# Reshaping a nanobody against a bacterial PPC domain

The nanobody in this study covered a surface made largely of strands on a bacterial PPC domain-containing protein, where aromatic and aliphatic side chains lay among charged ones and exposed backbone offered hydrogen bonds. All structures and effects on binding described here were computed, so they are plausible estimates rather than measurements.

Target sequence: MKDFKKFKNFYILKISRGEKINETIANFCKKEAKKGGFFIGIGAVENATLAHYKVANKKYSEKKIRKPLELTNLTGNVCFSGKEIIVHSHATLADSNLKTIAGHLVEAKVSGACEIIFIPFNQKIEKVYDKITGLKLMKF

Starting nanobody, numbered sequentially along the chain: EVQLQASGGGLVQAGGSLRLSCAASRSIERFDSSGWYRQAPGKQRELVASITRDGTIYYPDSVKGRFAISRDNAENTVYLQMNSLKPEDTAVYYCNTQILNTIVFWGQGTQVTVSS

The binder's CDR3 loop supplied most of the starting interface, with help from CDR1, CDR2 and the framework. Each step changed the current lead, meaning the best design so far, and was judged against it.

## Step 1: R30H

In the R30H variant, predicted recognition of the target was poorer. R30 in CDR1 had formed a salt bridge with target E62, and the variant could not be placed reliably. Histidine is shorter and mostly neutral, so it probably could not sustain that pairing.

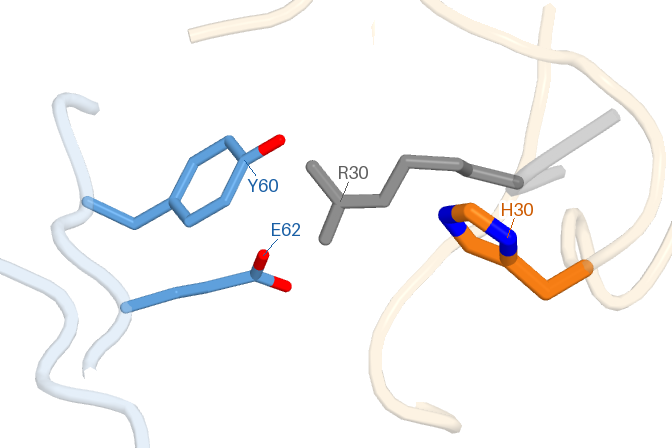
R30H beside target Y60 and E62, with the old side chain gray, the new one orange and target residues blue. Here and below, any dashes link polar atoms that lie close in one sampled model; some don't hold up in repeat predictions, and the text doesn't count them.

## Step 2: S33H

Relative to the current lead, S33H seemed to leave modelled complex formation unaffected. Histidine preserved this CDR1 position's hydrogen bond to target E84, while binder R26 replaced F105 against target Y60. The larger polar residue fitted, but was not kept.

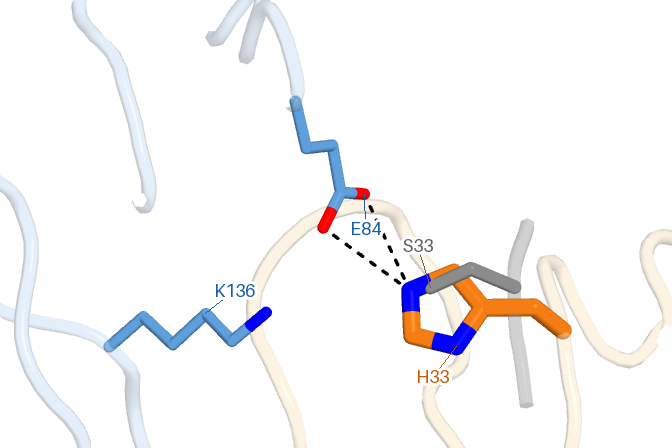
S33H with target E84 and K136.

## Step 3: I99T

The binder with I99T was predicted to underperform the current lead. I99 in CDR3 had rested against target Y60. No dependable structure emerged, but the smaller, more polar threonine may have covered that ring less well.

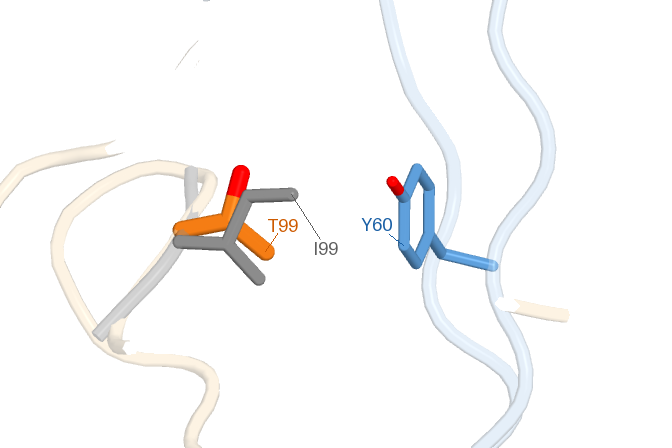
I99T next to target Y60.

## Step 4: L100E and F105I

The expected effect of L100E with F105I was much weaker binding. In CDR3, L100 had nestled among target A51, Y60, E62 and V106, and F105 had also touched Y60. The variant's placement was uncertain, and either the new charge or the lost ring could have contributed.

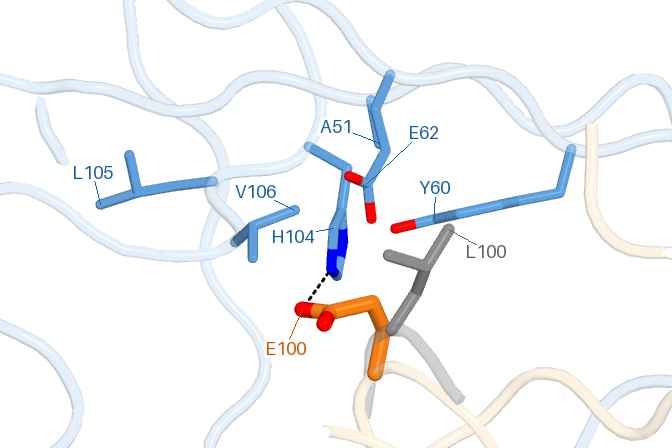
L100E amid target A51, Y60, E62, H104 and V106.

## Step 5: L100M

In the L100M variant, predicted recognition was intact. Methionine retained leucine's neighbors and the backbone hydrogen bond to target H104, and also leaned against that histidine. Another nonpolar side chain apparently suited the site, but without a gain the lead stayed unchanged.

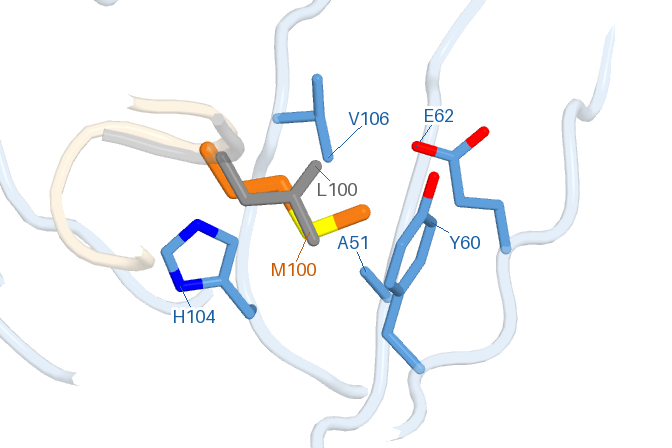
L100M with target A51, Y60, E62, H104 and V106.

## Step 6: N101D and V104I

Together, N101D and V104I seemed to disfavor complex formation in the model. In CDR3, N101 had hydrogen-bonded to the backbone of target V87, while V104 lay against target Y129 and K136 and paired backbones with G134. Aspartate lacks asparagine's side-chain donor and isoleucine adds bulk, but the new geometry was unresolved and neither swap could be singled out.

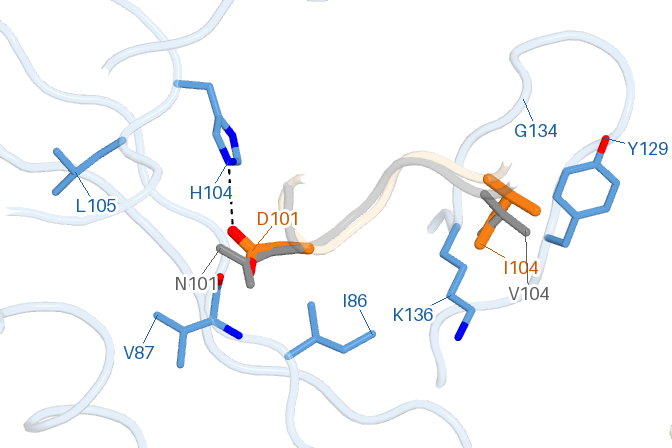
N101D and V104I with target V87, Y129, G134 and K136.

## Step 7: L100E

The binder with L100E alone fell short of the current lead in predicted binding. It had no trustworthy bound arrangement, plausibly because glutamate brought a negative charge into a largely nonpolar site beside target E62. The larger loss in step 4 suggested that F105I had added harm there.

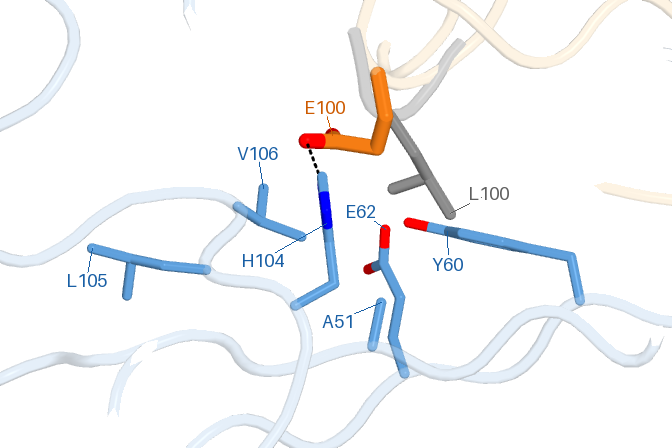
L100E near target A51, Y60, E62, H104 and V106.

## Step 8: R30Y

The computed effect of R30Y was weaker binding. Tyrosine's contacts could not be established, but like histidine it lacked arginine's firm positive charge. Both results pointed to the value of the salt bridge with target E62.

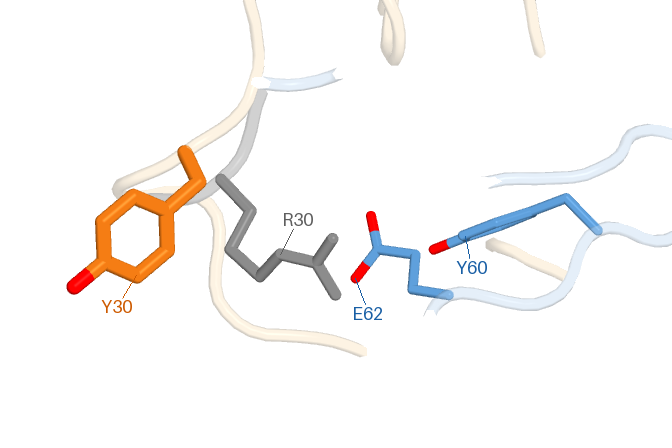
R30Y beside target Y60 and E62.

## Step 9: F105W

In the F105W variant, predicted recognition was far poorer. F105 had lain against target Y60, and tryptophan's larger ring system may not have fitted there, although no reliable structure was available to confirm crowding.

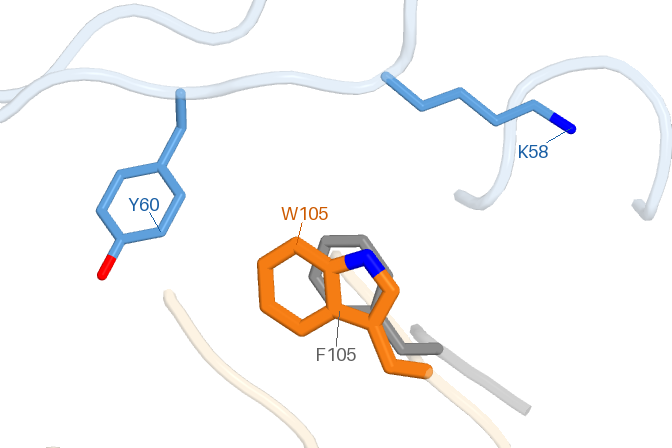
F105W with target K58 and Y60.

## Step 10: V104Y

Relative to the current lead, V104Y appeared to strongly disfavor modelled complex formation. The binder found no convincing position. A bulky ring against target Y129 and K136 might have pushed the loop away from its backbone partner, G134.

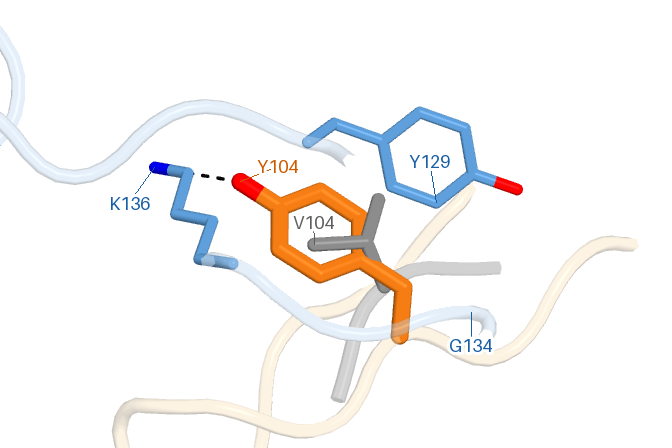
V104Y among target Y129, G134 and K136.

## Step 11: Y58E and F105L

The binder with Y58E and F105L matched the current lead in predicted binding. In CDR2, E58 kept tyrosine's contact with target K83 and added a hydrogen bond to its backbone. Binder L105 had no steady partner, but binder I103 now reached target Y60 and binder T52 met target E84. Gains and losses may have cancelled, and neither swap was retained.

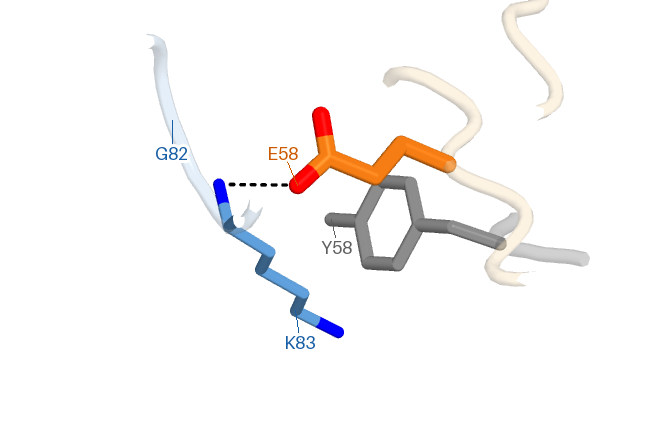
Y58E beside target G82 and K83.

## Step 12: Q98W and N101W

With Q98W and N101W, binding was expected to weaken. In CDR3, Q98 had hydrogen-bonded to target E84 and K136, and N101 to the backbone of target V87. The complex was too uncertain to interpret, so lost hydrogen bonds or excess bulk at either position remained possible causes.

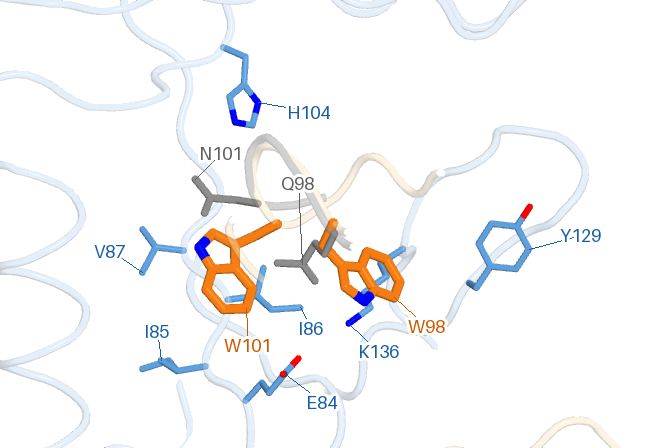
Q98W and N101W with target E84, I86, V87 and K136.

## Step 13: V104T

In the V104T variant, computed recognition was far poorer, and no clear binding geometry emerged. Threonine has nearly valine's shape but replaces a methyl with a hydroxyl. The site by target Y129 and K136 therefore seemed sensitive to polarity as well as size.

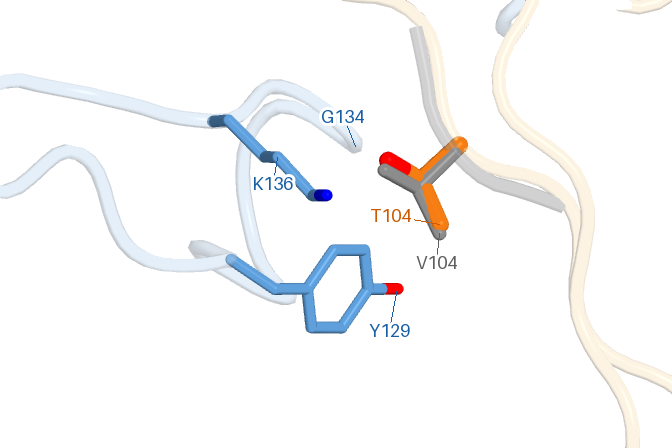
V104T among target Y129, G134 and K136.

## Step 14: F105Y

Relative to the current lead, still the starting nanobody, F105Y seemed to favor modelled complex formation. The ring stayed against target Y60 and gained a hydrogen bond to the backbone of target K58, presumably through its hydroxyl, which the other residues tried here lacked. Binder I103 also reached Y60, while binder L100 lost touch with target A51. This variant became the current lead.

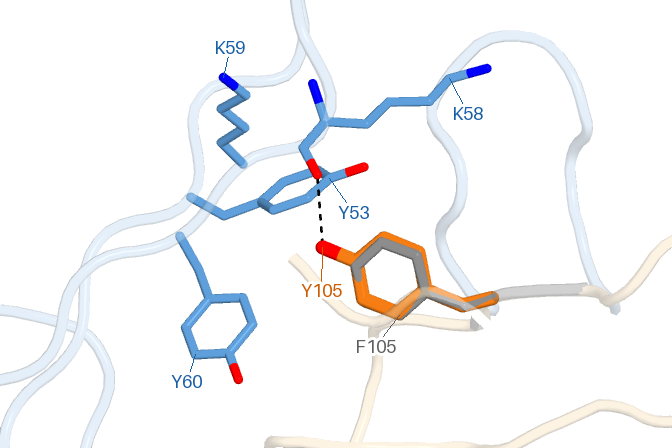
F105Y with target Y53, K58, K59 and Y60.

## Step 15: Q98F

The binder with Q98F added was predicted to outbind the current lead. Phenylalanine gave up glutamine's hydrogen bonds to target E84 and K136, instead lying against both and against I86. Burying nonpolar surface may have been worth more than polar bonds for which water competes.

Elsewhere, binder R26 gained a hydrogen bond to target Y60 as I99 drew back from that ring, and binder T102 lost a hydrogen bond to the backbone of target K136. Q98F was carried forward with F105Y.

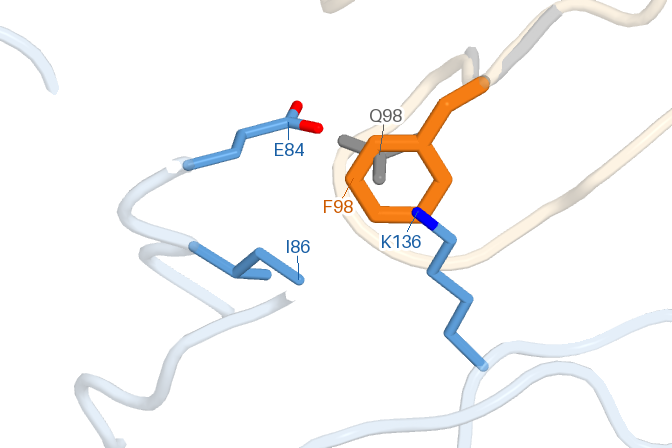
Q98F with target E84, I86 and K136.

## Step 16: D54P and I99M

The predicted effect of D54P with I99M was weaker binding. In the current lead, D54 in CDR2 formed a salt bridge with K30 on a target helix, whereas proline made no lasting contact. Binder M99 settled against target Y60, which I99 had only grazed. The lost charge pair or proline's rigidity may have outweighed that contact, though the swaps were not tested separately. Both were dropped.

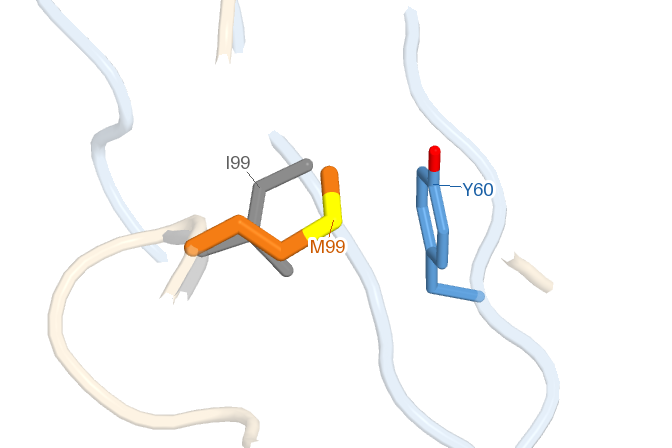
I99M next to target Y60.

## Step 17: L100F and T102L

In the variant with L100F and T102L, predicted recognition was better. Binder F100 regained target A51 and stayed against Y60 and V106, keeping the backbone hydrogen bond to H104 but no longer resting on it. Binder L102 retained target L135 and the backbone pairing with K136, and extended to H88 and H104. Binder N101 also met target I86. Fuller nonpolar coverage probably helped, and the swaps were credited and kept as a pair.

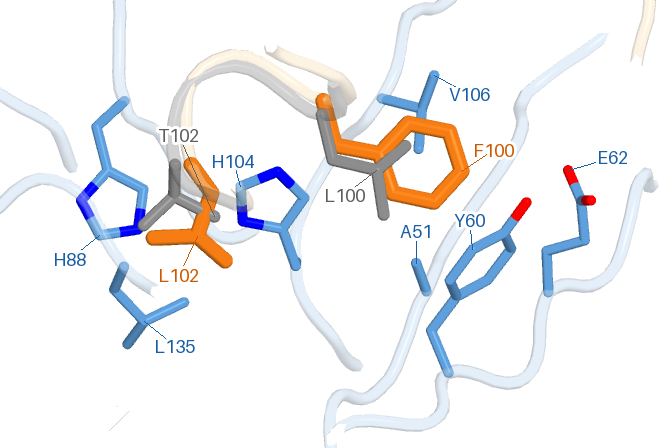
L100F and T102L with target A51, Y60, H88, H104, V106 and L135.

## What the target wants from a binder

The best design overall combined Q98F, L100F, T102L and F105Y. It was predicted to bind far better than the start, with moderate confidence in its modelled interface.

Final sequence: EVQLQASGGGLVQAGGSLRLSCAASRSIERFDSSGWYRQAPGKQRELVASITRDGTIYYPDSVKGRFAISRDNAENTVYLQMNSLKPEDTAVYYCNTFIFNLIVYWGQGTQVTVSS

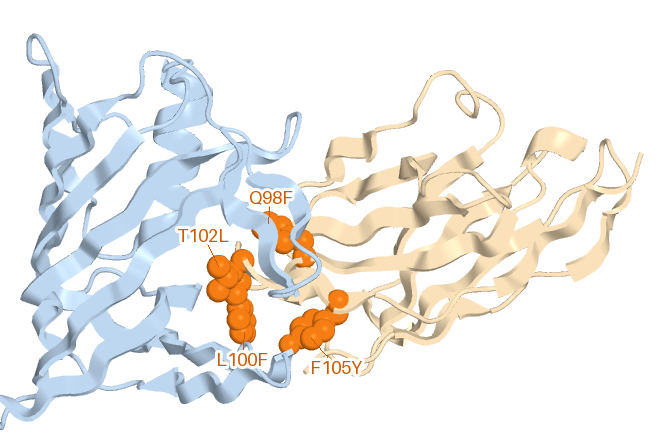
The final complex, with the target pale blue, the binder pale orange and side chains that differ from the start as orange spheres.

The predictions favored a CDR3 that hydrogen-bonded to the target's backbone while covering nearby side chains with nonpolar groups. On the binder, that meant phenylalanine at 98, a hydrophobic residue at 100, best as phenylalanine paired with leucine at 102, and compact valine at 104. Tyrosine at 105 offered both a ring and a hydrogen-bond donor. N101, I103 and framework W106 completed this core, supported by salt bridges from R30 and D54 and a hydrogen bond from serine or histidine at 33.

The predictions disfavored losing the positive charge at 30, threonine at 99, glutamate at 100, a polar or bulky residue at 104, and tryptophan at 105. Replacing D54 or N101 also looked risky, although that evidence came only from paired swaps.